Side-chain replacements in a nanobody directed at a fungal 2-nitropropane dioxygenase

The target is a 2-nitropropane dioxygenase from Fusarium solani, or possibly one domain of it, and the binder is a nanobody. All structures and outcomes here come from computation rather than measurement.

Target: MPKPLDIDGFECAGHVGESDITNFILLSKARQTLKLPFIASGGFADGHGLAAALCLGTCGINMGTRFMCTQEAPIHDNVKEAIVRAEETDTTLVVRRWKNTTRFYKNKVALEALKVEKESTSGEFEELAPLVNGERFKEVFINGDLEFDVWITGQVMGLIHDIPTCDELVKIIVKEAKIALKEKLSILAPELKL

Starting nanobody: QVQLQESGGGLVQAGGSLRLTCALSERAFRFNRLGWFRQPPGKEREFVASLHWNSGITHYTDSVKGRFTISRDNAENTLYLQMNSLKTEDTAVYYCAAGPSLYKGSTNWVKYWGQGTQVTVSS

Predicted starting complex, target first:
Amino acid sequence: MPKPLDIDGFECAGHVGESDITNFILLSKARQTLKLPFIASGGFADGHGLAAALCLGTCGINMGTRFMCTQEAPIHDNVKEAIVRAEETDTTLVVRRWKNTTRFYKNKVALEALKVEKESTSGEFEELAPLVNGERFKEVFINGDLEFDVWITGQVMGLIHDIPTCDELVKIIVKEAKIALKEKLSILAPELKL
Amino acid sequence: QVQLQESGGGLVQAGGSLRLTCALSERAFRFNRLGWFRQPPGKEREFVASLHWNSGITHYTDSVKGRFTISRDNAENTLYLQMNSLKTEDTAVYYCAAGPSLYKGSTNWVKYWGQGTQVTVSS
């Protein structure tokens, strides 16, 4: 089964790769080098992000963390509230020492994992594995205990401020993108009077 | 500190019109979702209308569709509720609200409330 080309930037939740290249650069590079259409994941939460991604060369965006904050998302309200309250700096990266860098919501478990990774003299993944294997992450989503296990979110949390329905969210994003593009075209080409 | 301040309530005859105004503090914009609830006499507070500030997308409870219009003024930092074809059933204290979700059937996600303004519709 063919999958669409999907470009994952450093901003995304979960596995972020090892090169630390954000979508602002990565999408422009993809536009210059890829012949096929592509979509982008990571760093998008609203229609301004969609407008920017289109201008950088993508034909669309994919959003994970943004859709966790919807009425329909089957996760505890505490998780949705945590994302709405969070800043873009409330994630942390762990597992870099083993070249499997993963972005987690910055909770006590993730911070302990980061400490263990930084201070380990053995270099054995087994010291870290119980903290980052995520075997009980479902209990975070079911029970709303944000500190129970590691769980993933993107840096985009700092841009998420509401919990719409999925249908409303898509409508908001498309409408915001259209407004943003029209407004910025007016700056660049005021003679068009759009 | 977020502040929401309503004005424009009063007494009006059925079939009449009234426009409510809500002055917003800068912090109310963090959620980008603002709206109106009302509390009829002896009843719980219920959803009336909401607006997503940036896109202008609106939602209304069924009983006010076609009669009420929610709108905003970016320059004045103000939310409005234009109420036309008023009915006695519209009598209530009207509250401006802000929060991550302003949706039918729940106030759980409202973070900030105004003090309320009385609307009374006489027959």

Numbering runs sequentially along each chain and follows no antibody scheme. The target's site comprises helical stretches at Asp77–Arg85 and Glu168–Ile179, together with the His161–Thr165 loop and Gln71. It mixes charged side chains with nonpolar Val84, Ile163 and Ile172. Each round modifies the best design so far, called the parent, and is judged against it.

1. Introducing W109R into the binder lowers its predicted affinity for the target. In the parent, Trp109 of CDR3 lies against target Asp77, Glu81 and Ile163, whereas the variant cannot be placed reliably. Arginine might suit the acids, but its charge apparently cannot substitute for the broad indole surface.

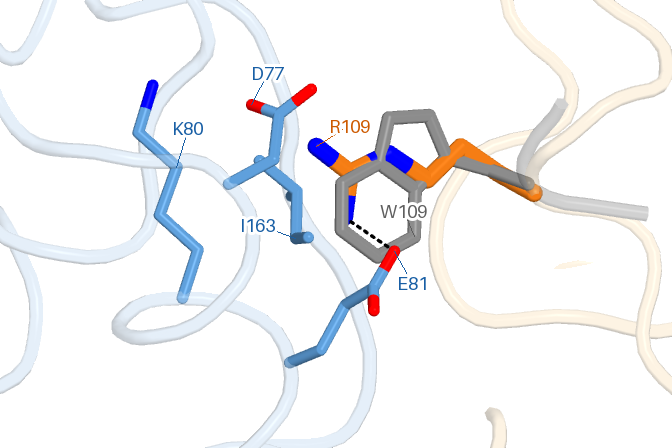
W109R beside target Asp77, Lys80, Glu81 and Ile163, with the old side chain gray, the new one orange and target residues blue. In every panel, a dashed line is a polar contact in that particular model; only those that persist from model to model count as bonds in the text.

2. Engineered into the parent, L102F is predicted to tighten binding. Neither leucine nor phenylalanine at this CDR3 position touches the target consistently, so the contacts do not explain the gain. The variant becomes the parent.

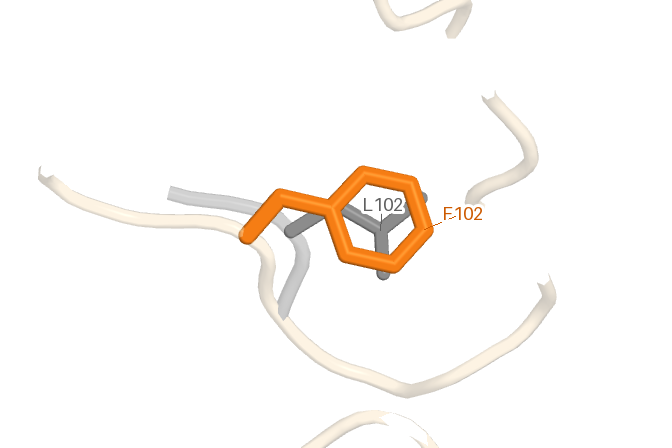
L102F, with no target residue near enough to be drawn.

3. The S55Y/P100S variant is expected to bind far worse, and its orientation is uncertain. In the parent, Ser55 of CDR2 rests on target Ile172 and Lys175, with a backbone hydrogen bond to the latter. Pro100 of CDR3 contacts target Val84, Asp162 and Ile163, pairing backbones with Ile163. Added bulk at 55 or the loss of proline's ring could be responsible.

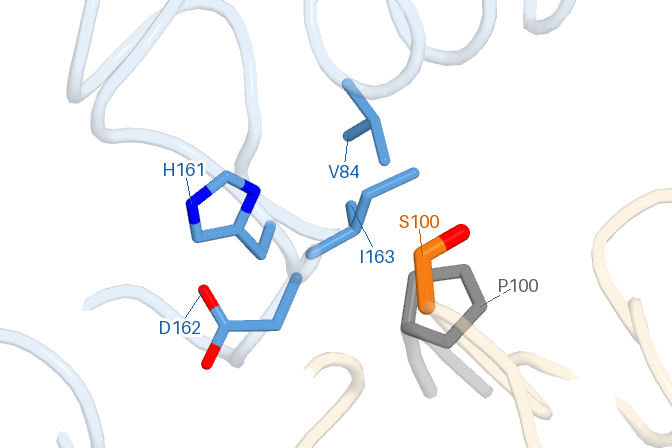
P100S with target Val84, His161, Asp162 and Ile163.

4. Predicted binding after R30Y and N32T is much weaker, and no dependable arrangement emerges. In the parent's CDR1, Arg30 hydrogen-bonds to the backbone of target Arg85 and, through its own backbone, to His161, which Asn32 only grazes. Tyrosine may fail to reproduce arginine's flexible hydrogen bonding, but the two effects are inseparable.

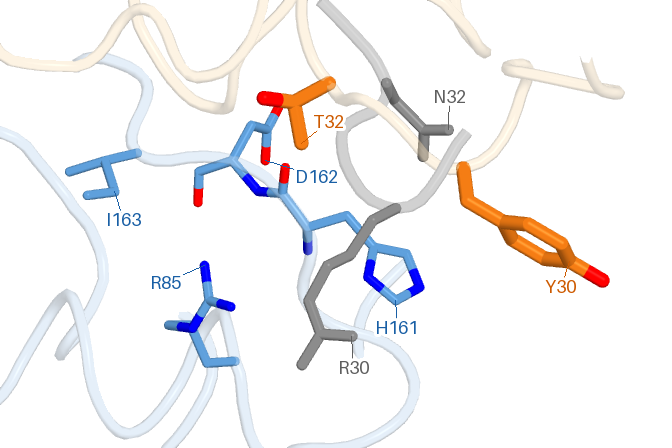
R30Y and N32T overlaid on the parent's pose, near target Arg85, His161, Asp162 and Ile163.

5. With P100Y and K111A, the modelled complex seems about as tightly bound, and the parent is retained. Tyr100 preserves proline's contacts and adds target His161, while Ala111, also in CDR3, gives up the salt bridge to target Glu81. The binder also loses Arg30's bond to Arg85 and Phe31's contact with Val84. Position 100 can thus accommodate an aromatic ring, although gains and losses may cancel.

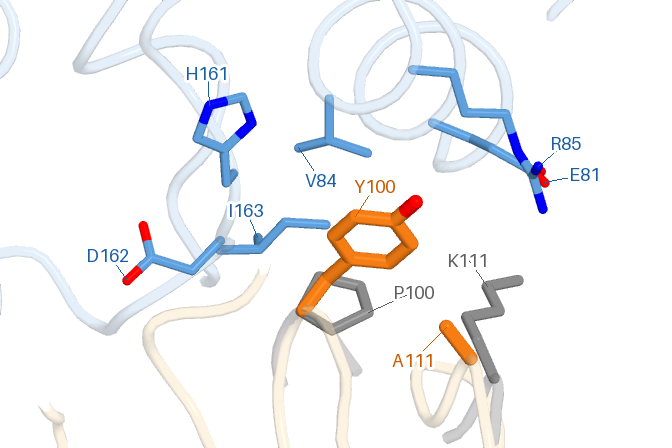
P100Y and K111A with target Glu81, Val84, Arg85 and His161–Ile163.

6. Introducing N54W and P100E sharply lowers predicted affinity and leaves the binder without a well-defined position. Asn54 of CDR2 previously lay against target Glu176. Tryptophan may be too large there, and Glu100 would bring negative charge close to target Asp162; either could account for the loss.

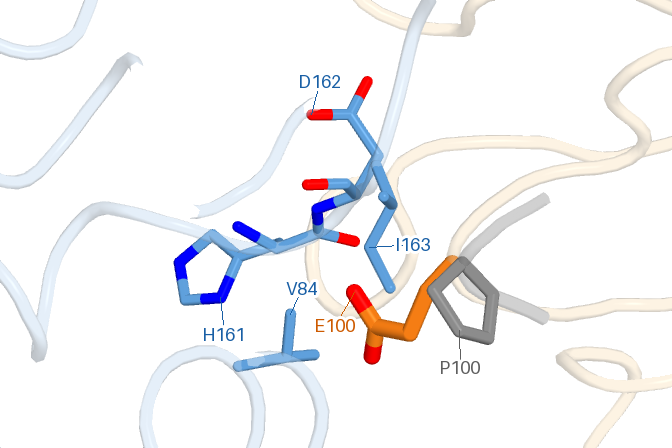
P100E overlaid on the parent's pose, near target Val84 and His161–Ile163.

7. Engineered together into the parent, N54S and N108K tighten predicted binding. Ser54 hydrogen-bonds to target Glu176, which asparagine merely touched. In CDR3, Lys108 forms a salt bridge with target Asp77, where asparagine had no lasting contact. Both suit their acidic partners and plausibly outweigh binder His59's lost packing against Glu168, though neither can be credited alone. Both are carried forward.

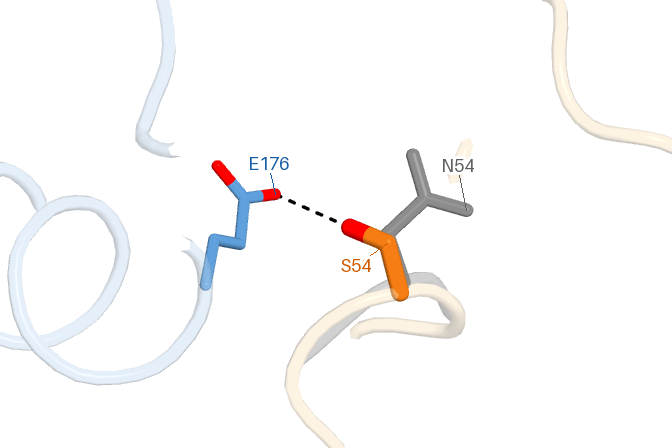
N54S beside target Glu176.

8. The R30W/W109H variant is predicted to bind worse. Trp30 leans on target His161 but forfeits arginine's hydrogen bonds to Val84, Arg85 and His161. His109 hydrogen-bonds to target Asp77 and Glu81 yet no longer reaches Ile163, and binder Lys111 loses its salt bridge. As in round 1, polar complementarity at 109 may be a poor exchange for nonpolar coverage, although position 30 confounds the comparison.

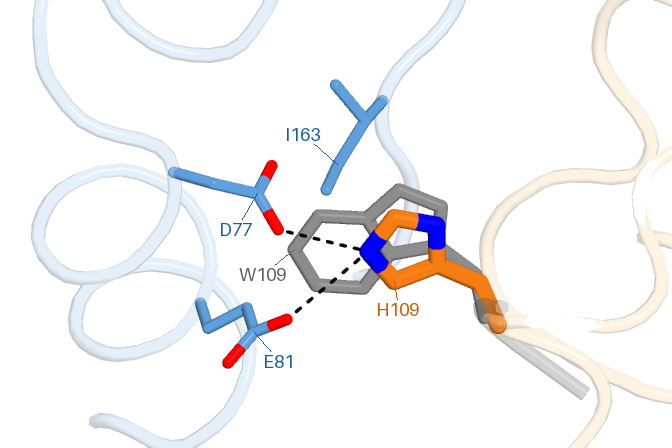
W109H with target Asp77, Glu81 and Ile163.

9. Computed binding after F31Y and R33Y, both in CDR1, is much stronger. Tyr31 settles against target Val84, whereas the parent's phenylalanine only brushes His161. Tyr33 trades arginine's salt bridges with target Asp162 and Glu168 for packing on the first and a hydrogen bond to the second. Between the tyrosines, Asn32 now pairs backbones with target His161 and both touches and hydrogen-bonds to Asp162. The gain probably reflects a better seating of the whole loop, and this variant becomes the parent.

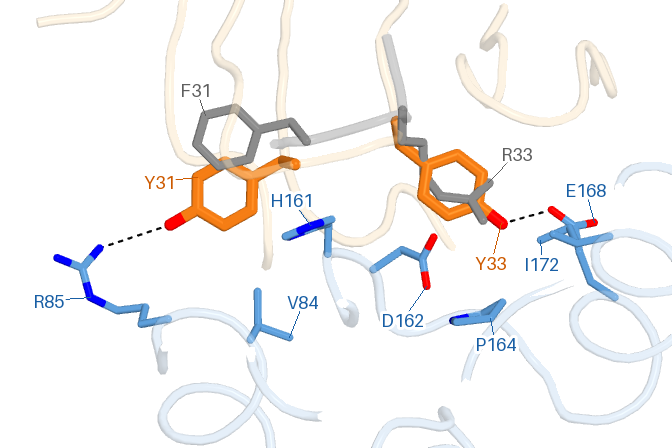
F31Y and R33Y with target Val84, Arg85, His161, Asp162, Glu168 and Ile172.

10. With N32R, the modelled complex seems just as tightly bound, so the parent stands. Arg32 keeps the backbone pairing with target His161 and lies against His161 and Asp162, but the hydrogen bond to Asp162 disappears, as does Arg30's to Arg85. The tolerance suggests that the backbone matters more here than the particular side chain.

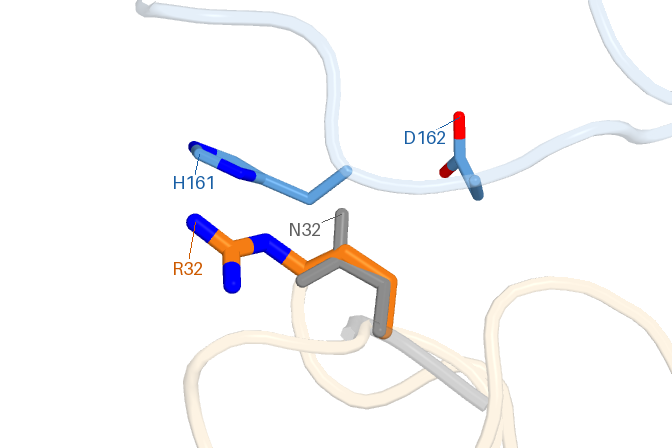
N32R beside target His161 and Asp162.

11. Introducing Y33K and S55R greatly lowers predicted affinity. Lys33 retains neither of tyrosine's contacts, and binder Asn32 loses its hold on target Asp162. Arg55 gains salt bridges to target Asp162 and Glu176 but loses the backbone bond to Lys175, while binder His52 leaves Ile172. The new ion pairs apparently cannot repay this disruption.

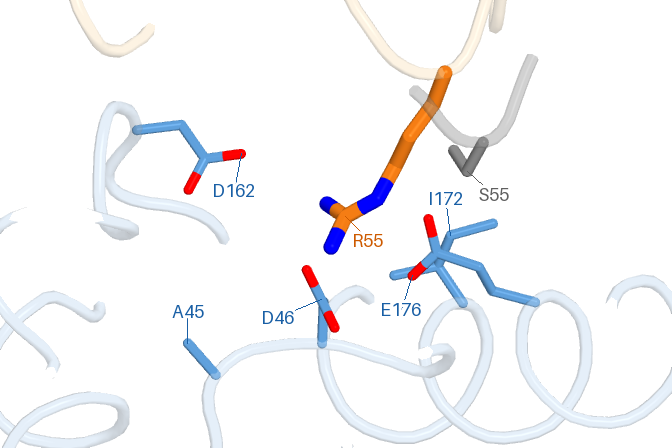
S55R with target Asp46, Asp162, Ile172 and Glu176.

12. Engineered into the parent's CDR2, S54A and I57D loosen predicted binding. Alanine lacks the hydroxyl that bonded to target Glu176. Asp57 forms a salt bridge with target Lys175 in place of isoleucine's packing across Lys171, Ile172 and Lys175, and binder His59 loses its hydrogen bond to Glu168. A new salt bridge from binder Arg30 to Glu87 evidently does not compensate.

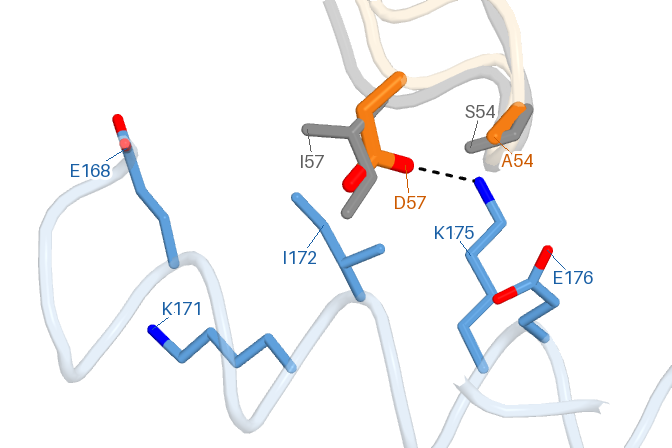
S54A and I57D with target Glu168, Lys171, Ile172, Lys175 and Glu176.

13. The Y31S variant is expected to bind worse. Serine loses the ring's contact with target Val84 and only skims His161. Its neighbours suffer too: binder Arg30 loses its bonds to Arg85 and His161, and Asn32 its backbone pairing. This single replacement suggests that Tyr31 helps hold CDR1 in position.

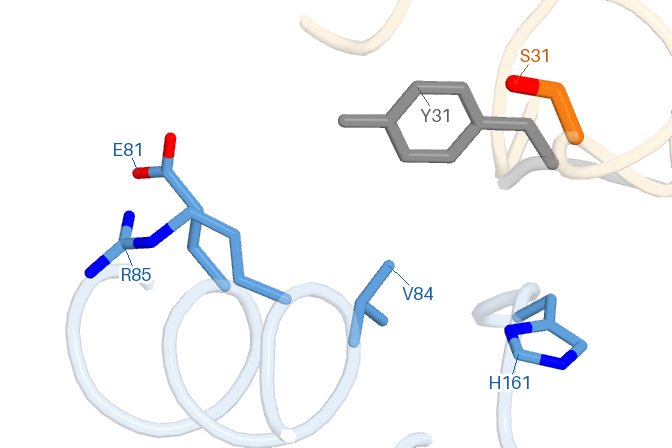
Y31S with target Glu81, Val84, Arg85 and His161.

14. Modelled binding after S55M and I57S is much weaker. Met55 spreads over target Ile172, Lys175 and Glu176, but without the backbone bond to Lys175. Ser57 makes none of isoleucine's contacts, and binder His59 again loses Glu168 as a hydrogen-bond partner. Nonpolar bulk at 55 seems unable to stand in for that at 57.

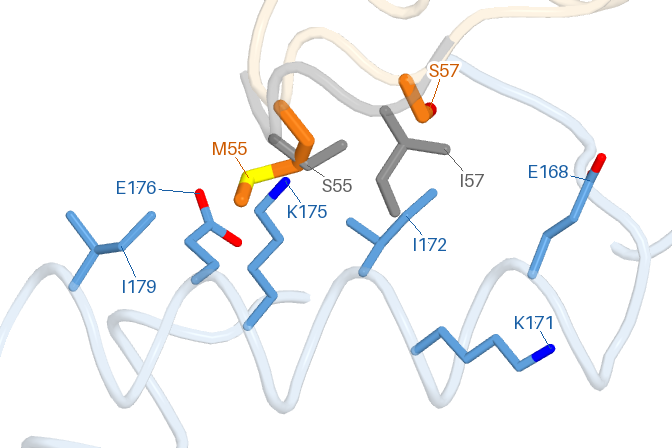
S55M and I57S against the target helix from Glu168 to Ile179.

15. With P100D, the predicted complex seems far more loosely bound. Asp100 keeps its packing and backbone pairing with target Ile163 but no longer touches Asp162. In CDR1, Arg30 loses its hydrogen bonds and Tyr31 leaves target Val84. A carboxylate is probably unwelcome beside Asp162 and Ile163, consistent with the results for glutamate and neutral tyrosine.

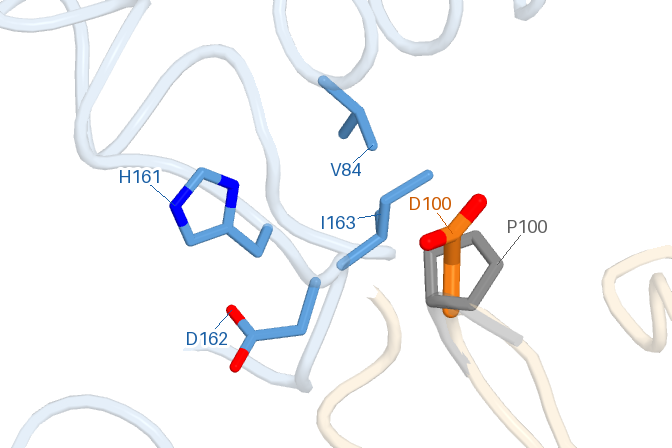
P100D with target Val84 and His161–Ile163.

16. Introducing S54R and I57K markedly lowers predicted affinity. Arg54 forms a salt bridge with target Glu176 but approaches the like-charged target Arg66. Lys57 pairs with target Glu168 in place of isoleucine's packing, while binder Ser55 and His59 lose their hydrogen bonds. Once more, added salt bridges seem not to offset a poorer fit along this helix.

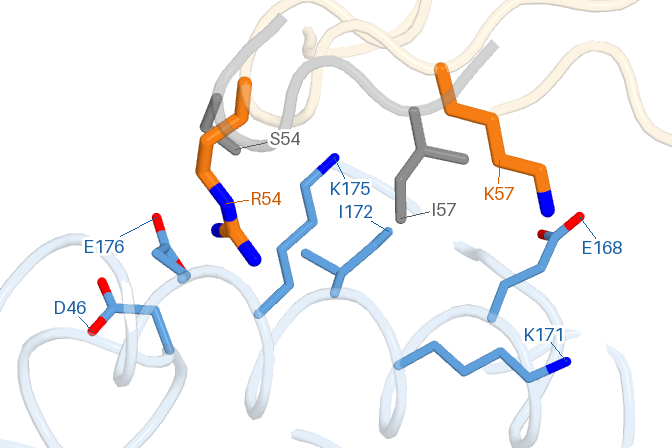
S54R and I57K with target Asp46, Glu168, Lys171, Ile172, Lys175 and Glu176.

17. Engineered into the parent, Y33N loosens predicted binding. Asparagine scarcely contacts target Asp162, and neither it nor binder His59 hydrogen-bonds to Glu168. Tyrosine's value probably lies in combining a ring that covers one acid with a hydroxyl that reaches the other.

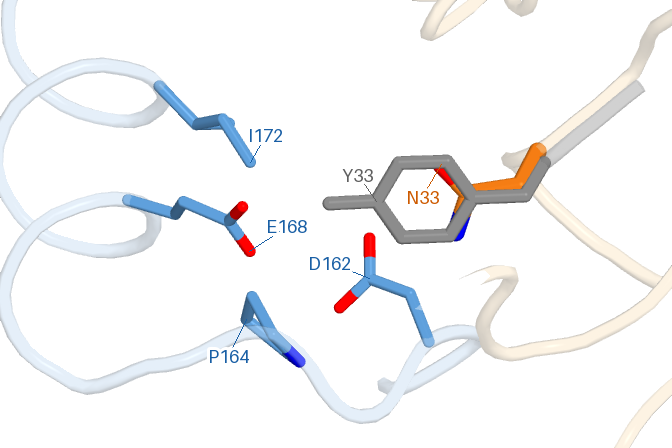
Y33N with target Asp162, Pro164, Glu168 and Ile172.

The best design is that of round 9, carrying F31Y, R33Y, N54S, L102F and N108K. Its interface is modelled with confidence, and it is predicted to bind far better than the starting nanobody.

Final nanobody: QVQLQESGGGLVQAGGSLRLTCALSERAFRYNYLGWFRQPPGKEREFVASLHWSSGITHYTDSVKGRFTISRDNAENTLYLQMNSLKTEDTAVYYCAAGPSFYKGSTKWVKYWGQGTQVTVSS

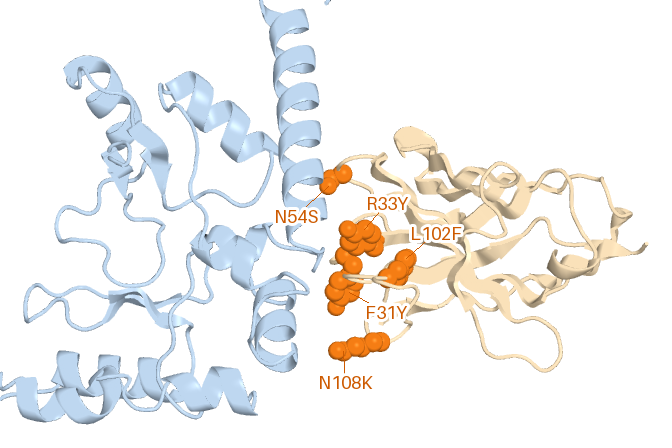
The final complex, with the target pale blue, the binder pale orange and the changed side chains as orange spheres.

The predictions favor a binder that grips the target's His161–Ile163 loop through backbone hydrogen bonds from positions 30, 32 and 100, supported by close packing. In CDR1, they favor Arg30 and tyrosines at 31 and 33, the first against target Val84 and the second spanning Asp162 and Glu168; position 32 accepts asparagine or arginine. In CDR2, they favor small serines at 54 and 55 and nonpolar Ile57 over target Ile172, although these preferences rest on paired replacements. In CDR3, they favor an uncharged ring at 100, Phe102 for reasons unexplained, and Trp109 against target Ile163, with Lys108 and Lys111 available to Asp77 and Glu81. The changes to avoid are an acid at 100, shortening either CDR1 tyrosine, bulky residues at 54 or 55, and exchanging a well-packed side chain for a charged one merely because an opposite charge lies nearby.